The target is a methylated-DNA-[protein]-cysteine S-methyltransferase DNA binding domain-containing protein from the Microgenomates group.

Target sequence: MTLQEKVYQVVGQVPKGKVTTYGDIGLLIGSKAYRQIGQILHKNKNSQKVPCHRVVFKDGSLSENFGMGGREKQRDKLQTEGVTFINGKVDLAKHLNLVS

Starting minibinder sequence: QKKISEIMSPEDQEKFKAFLKEIEKDFGDDVEEKLISFLKKSNSSNYEEILKLVKERGGANDFIDDAWDELMPEDFYY

A model of the two together, with the target as the first chain:
Amino acid sequence: MTLQEKVYQVVGQVPKGKVTTYGDIGLLIGSKAYRQIGQILHKNKNSQKVPCHRVVFKDGSLSENFGMGGREKQRDKLQTEGVTFINGKVDLAKHLNLVS
Amino acid sequence: QKKISEIMSPEDQEKFKAFLKEIEKDFGDDVEEKLISFLKKSNSSNYEEILKLVKERGGANDFIDDAWDELMPEDFYY
């Protein structure tokens, strides 16, 4: 499988109301190419099958240049799904998708 | 392959680390342009050698990932 296919497969499993991180995606697929992972998700405009808005940084912060509408759009999509924020960052204690 | 520490002075490495932290959460389409501009301004004497290294690593994003791992391995924030 290509790196892109692996990234999409992992992100496609993140349920509504949960998030994952670029780092956790890298761990799951055995890749340290974190920026390439971010670019793959950033460029995927047809993300109805791949919920790229559910991917955040390790501290719960959002990308500065989230694709279709920036950080505010990503926040709005997450909030609609029931994700809560503390000081502008996702409340990871509640919403981080468990990796096991 | 050459390491970044073999072609950048310690002073240039510190400036590069600051740049890396500035863009750590920016996956925008202009990241390659920002990297090239930084290298021209901060590493003008060895710019072409560094640019060759960027191409050898597969492009700007791969180079930045390798640079982060080489220069700041304790500071993964993804």

Nothing here comes from an experiment: the structures and the effects on binding are all computed predictions.

We begin with F27H, in a binder loop, and predicted affinity is lower than for the starting design. The phenylalanine nestles among the target's Y22, R35, G38, H42 and F57. The histidine variant cannot be placed reliably, so we can only infer that a smaller, more polar ring suits this partly aromatic patch less well. The starting design remains the parent, meaning the best design so far, on which each step is built and against which it is judged.

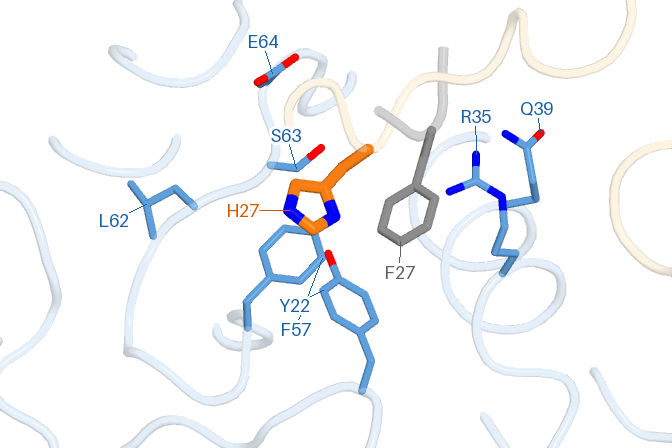
F27H is overlaid on the parent's pose, with the old side chain gray, the new one orange, and target residues including Y22, R35 and F57 blue. Here and below, any dashes link polar atoms that lie close in one sampled model; the description keeps to bonds found in a majority of the models.

The next replacement, N61D in the binder's fourth helix, is expected to reduce affinity. The asparagine lies against the target's R35 and hydrogen-bonds to it. An aspartate might seem a natural partner for arginine, but no dependable complex emerges, and the contacts leave the loss unexplained.

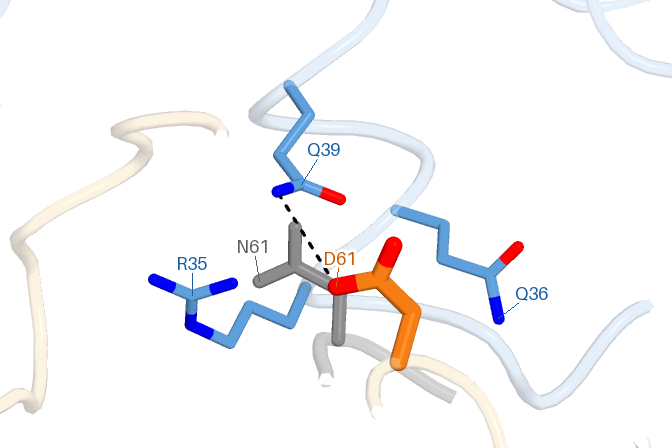
N61D is shown beside target residues R35, Q36 and Q39.

Back in the loop, F27E gives lower predicted affinity. The ring that meets the target's Y22 and F57 gives way to a carboxylate, and the binder's position becomes uncertain. A plausible cost is that a charge must shed water to enter this patch.

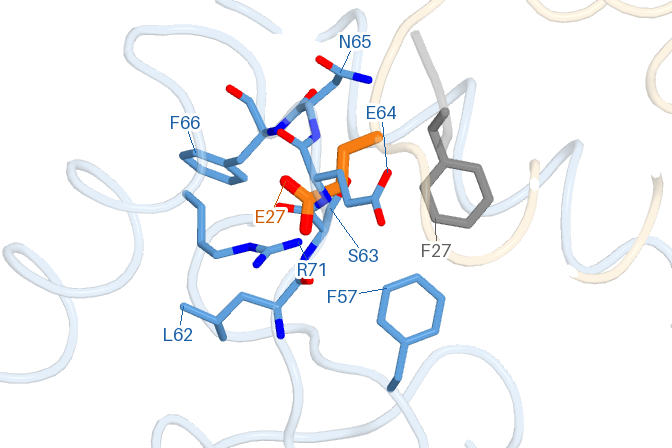
F27E is laid onto the parent's pose near target residues F57, E64, N65 and R71.

With the opposite charge, F27R, predicted affinity is also lower. Arginine can stack on aromatic rings, but here it would sit near the target's own R35, where repulsion is possible. Its actual contacts are unresolved.

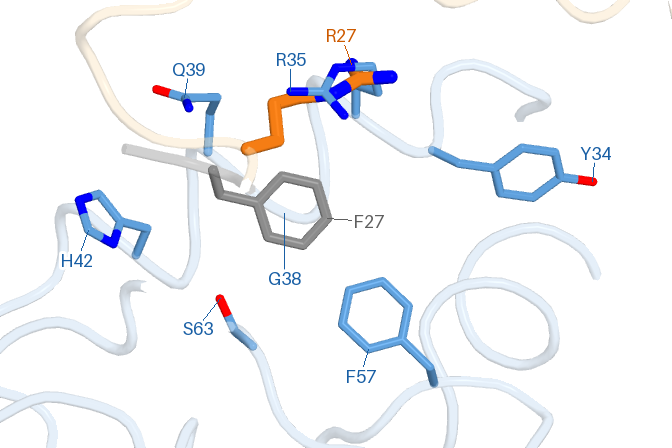
F27R appears in the parent's pose among target residues including R35, H42 and F57.

One position earlier, D26T is expected to reduce affinity. The binder's D26 hydrogen-bonds to the target's N65 and, through its backbone, to R35, but it also sits near the like charge of the target's E64. Threonine removes that charge yet yields no trustworthy arrangement, so what the aspartate contributes may outweigh the repulsion.

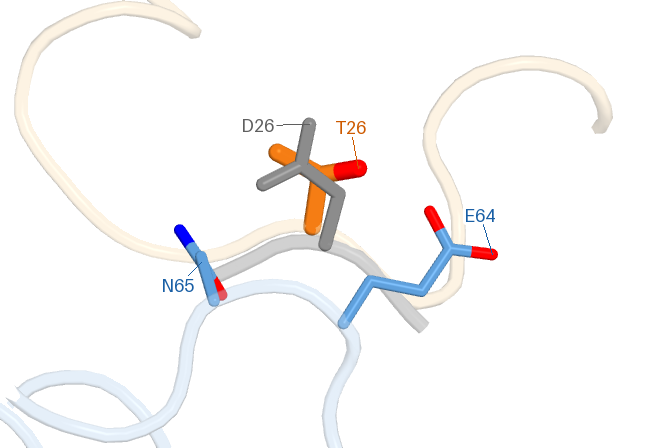
D26T is shown with target residues E64 and N65.

In the same loop, K25M lowers predicted affinity. The lysine rests on the target's F57 and E64, forms a salt bridge with D59, hydrogen-bonds to S61 and pairs backbones with E64. Methionine keeps a long, flexible chain but lacks the charged tip. The variant has no settled placement, though the loss of that tip is a likely cause.

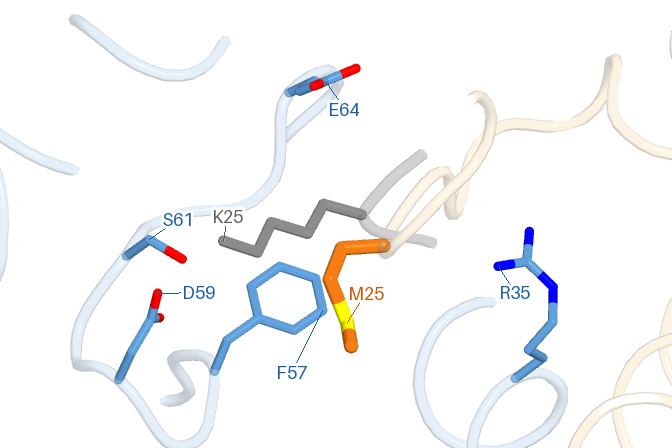
K25M is overlaid on the parent's pose near target residues F57, D59, S61 and E64.

Now take F27G, for which predicted affinity is lower. Glycine has no side chain to set against the target's Y22, R35 and F57, and it probably loosens the loop too. No clear binding mode results.

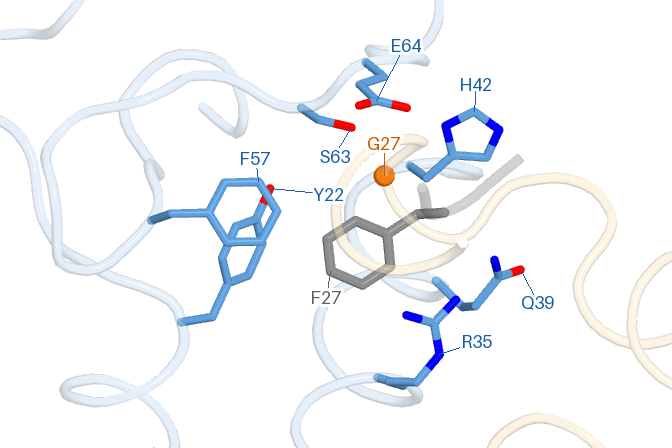
F27G is laid onto the parent's pose with target residues including Y22, R35, H42 and F57.

In the fourth helix, D62E is expected to enhance affinity. The aspartate only grazes the target's Q36, whereas the glutamate settles against it. The charge is unchanged, so the benefit probably comes from the reach of one extra methylene group. We carry D62E forward in the new parent.

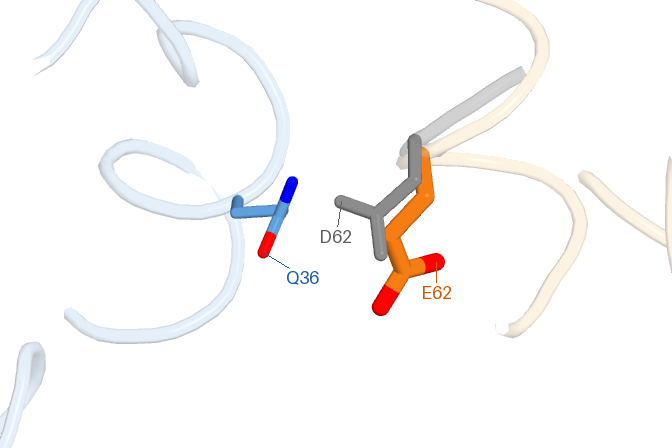
D62E is shown next to the target's Q36.

Farther along that helix, I64S gives lower predicted affinity. The isoleucine leans on the target's R35, a reminder that arginine offers a hydrocarbon stem as well as a charge. Serine is presumably too short and polar to give that support, although the new complex is too uncertain to show it.

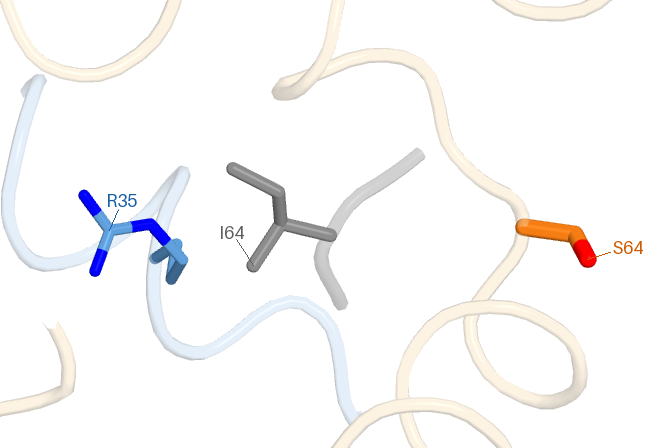
I64S appears in the parent's pose beside the target's R35.

This step repeats F27G, now alongside E62, and predicted affinity is much lower. In this parent the ring touches the target's Y22, R35, G38 and F57, and without it the binder again finds no definite position. The glutamate evidently does not make up for the missing ring.

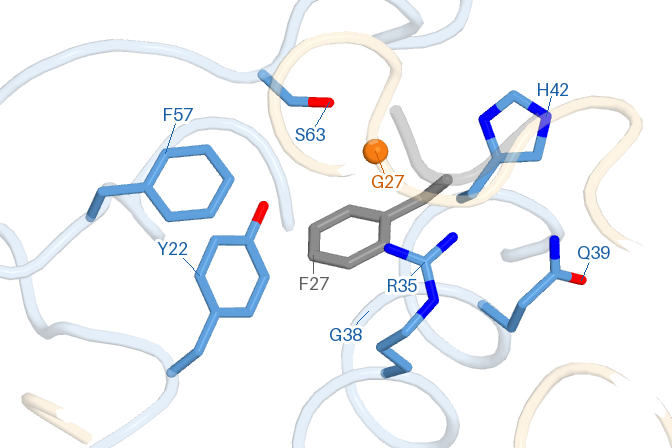
F27G is overlaid on the E62 parent's pose near target residues Y22, R35, G38 and F57.

The loop replacement D29K is expected to reduce affinity sharply. The aspartate merely brushes the target's Q39, H42 and K43, but charges act without close contact. A lysine could repel K43, which remains an inference because the variant cannot be placed with confidence.

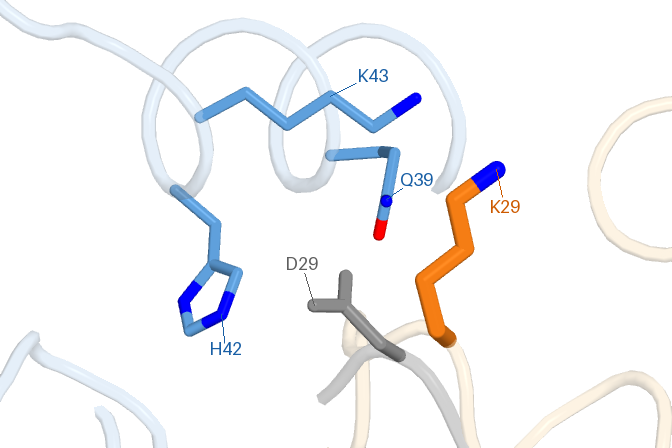
D29K is shown with target residues Q39, H42 and K43.

With F27Y, predicted affinity is far lower. Tyrosine adds just a hydroxyl to the ring that sits among the target's Y22, R35, G38 and F57, yet no reliable complex is found. The site may lack the room or a hydrogen-bond partner for that group, so being aromatic does not seem to be enough.

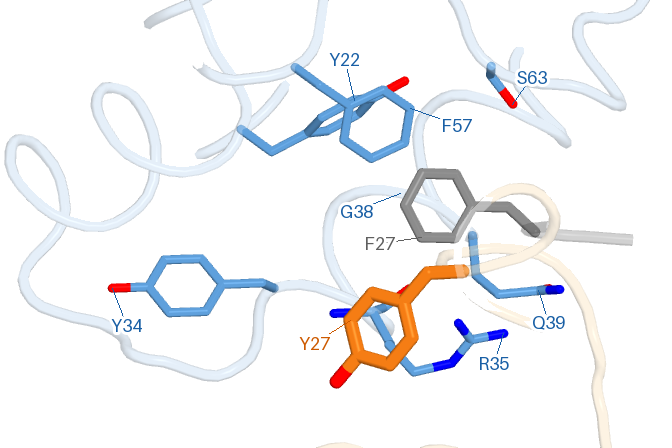
F27Y is laid onto the parent's pose among target residues including Y22, R35, G38 and F57.

At the same position, F27P leaves predicted affinity about the same. The binder, however, sits differently: the proline lies against the target's Q39, I40 and K43, with a backbone hydrogen bond to Q4, in place of the contacts around Y22 and F57. The preference for phenylalanine thus seems to belong to the parent's binding mode. With no gain, we keep the parent.

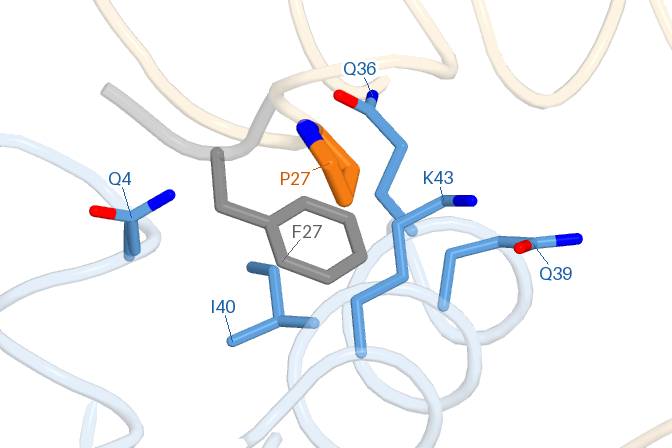
F27P is shown with the parent laid onto the variant's pose, near target residues Q4, Q39, I40 and K43.

Returning to the fourth helix, D69W is expected to reduce affinity greatly. The aspartate makes only glancing contact with the target's K32, and the tryptophan variant's position is unresolved. Lost charge attraction or added bulk could be responsible, but so slight a contact does not explain the size of the drop.

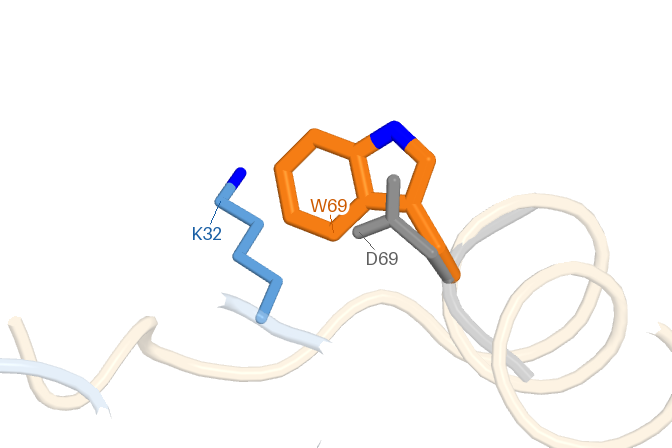
D69W appears in the parent's pose beside the target's K32.

In the binder's C-terminal tail, Y77N gives higher predicted affinity. The tyrosine rests on the target's F57 and shares a backbone hydrogen bond with K58. Asparagine keeps both, adds hydrogen bonds to the backbones of K58 and D59, and also touches D59 and bonds to its side chain. A compact amide appears to suit this target loop better than a large ring. Elsewhere, the binder's E24 backbone and Y78 gain hydrogen bonds to the target's R35, while the binder's F76 loses contact with K58. Y77N joins D62E in the parent.

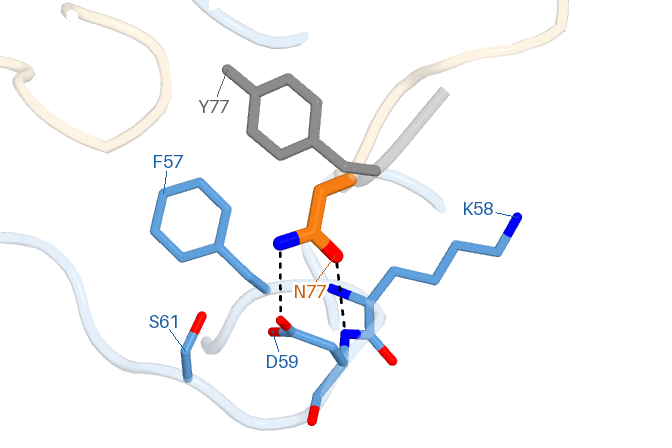
Y77N is shown with target residues F57, K58, D59 and S61.

Next comes D65N in the fourth helix, and predicted affinity is much lower. The aspartate contacts the target's A33 and R35, and hydrogen-bonds to the backbone of Y34, R35 and Q36 as well as the Q36 side chain. This looks like a carboxylate capping the start of a helix, where exposed NH groups favor negative charge. Neutral asparagine retains only the A33 contact and the bond to the R35 backbone. The binder shifts, and despite new contacts from its F27, N61 and W68, its I23 and E24 lose their bonds to the target's R35 and its K25 leaves F57.

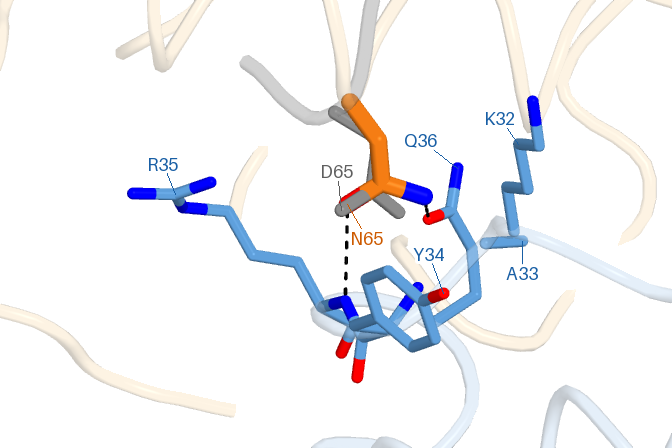
D65N is shown beside the target stretch from K32 to Q36.

At the binder's C-terminus, Y78M is expected to enhance affinity. Like the tyrosine, methionine lies against the target's Y22, Y34 and F57 and makes backbone hydrogen bonds with Y22 and G23. The tyrosine's bond to R35 goes, as do the contacts of the binder's D65 and N77 with the target's A33 and F57, respectively. A flexible side chain may fit better among the rings, but the contacts alone do not account for the gain. The parent now carries Y78M too.

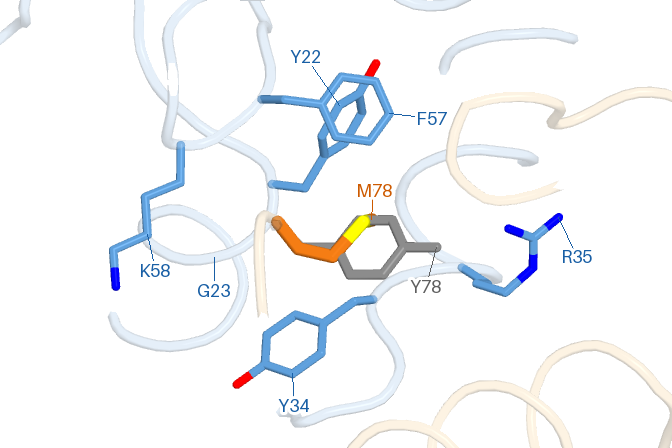
Y78M is shown among target residues including Y22, G23, Y34 and F57.

On this parent, D65N again makes predicted affinity far lower. Here the aspartate sits against the target's Y34 and R35 and bonds to their backbone, while the asparagine variant has no credible placement. A large loss in both backgrounds supports the idea that the charge matters.

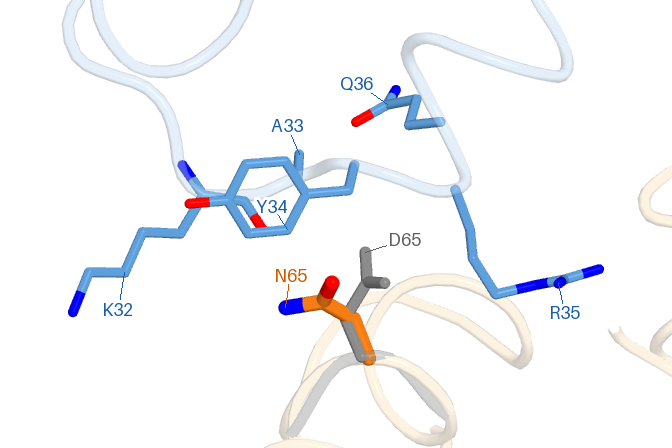
D65N is overlaid on the M78 parent's pose beside target residues K32 to Q36.

Also in the fourth helix, W68M is expected to reduce affinity. The tryptophan has no consistent contact with the target, whereas methionine reaches its R35. The binder's K25 gains a salt bridge with the target's D59, and its D65 gains contacts with A33 and Q36. Against that, the binder's E24, F27 and D29 lose their links to the target's R35, S63 and K43, respectively. The tryptophan may help hold the binder in shape, and it stays.

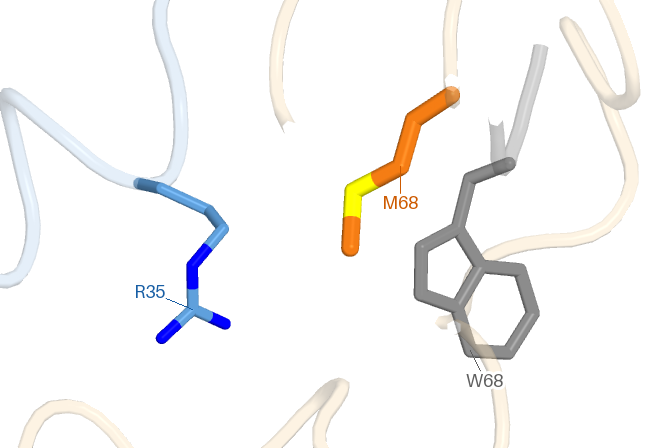
W68M is shown next to the target's R35.

The best design overall therefore carries D62E, Y77N and Y78M. Its interface is modelled with confidence, and its predicted affinity is much higher than that of the start.

Its sequence is: QKKISEIMSPEDQEKFKAFLKEIEKDFGDDVEEKLISFLKKSNSSNYEEILKLVKERGGANEFIDDAWDELMPEDFNM

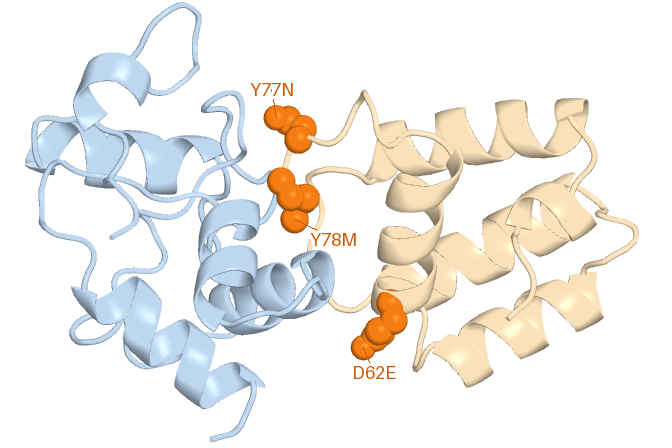
The whole complex shows the target in pale blue and the binder in pale orange, with E62, N77 and M78 as orange spheres.

So what does this target want from a binder? The predictions favor surrounding its R35 with the binder's backbone at 23, 24 and 26, an asparagine at 61 and a hydrophobic isoleucine at 64, while an aspartate at 65 meets the start of the target helix. In the binder's loop, they favor lysine at 25, aspartates at 26 and 29 and, in this binding mode, phenylalanine at 27 against the target's Y22 and F57. They also prefer the longer acid at 62, a small amide at 77 to bond with the target's K58 and D59, and methionine at 78 among its aromatic rings.

The predictions argue most strongly against neutralizing the binder's D65, reversing the charge at 29, putting tryptophan at 69, and removing or hydroxylating the ring at 27. They also favor leaving the binder's W68 in place, even though it makes no steady contact with the target.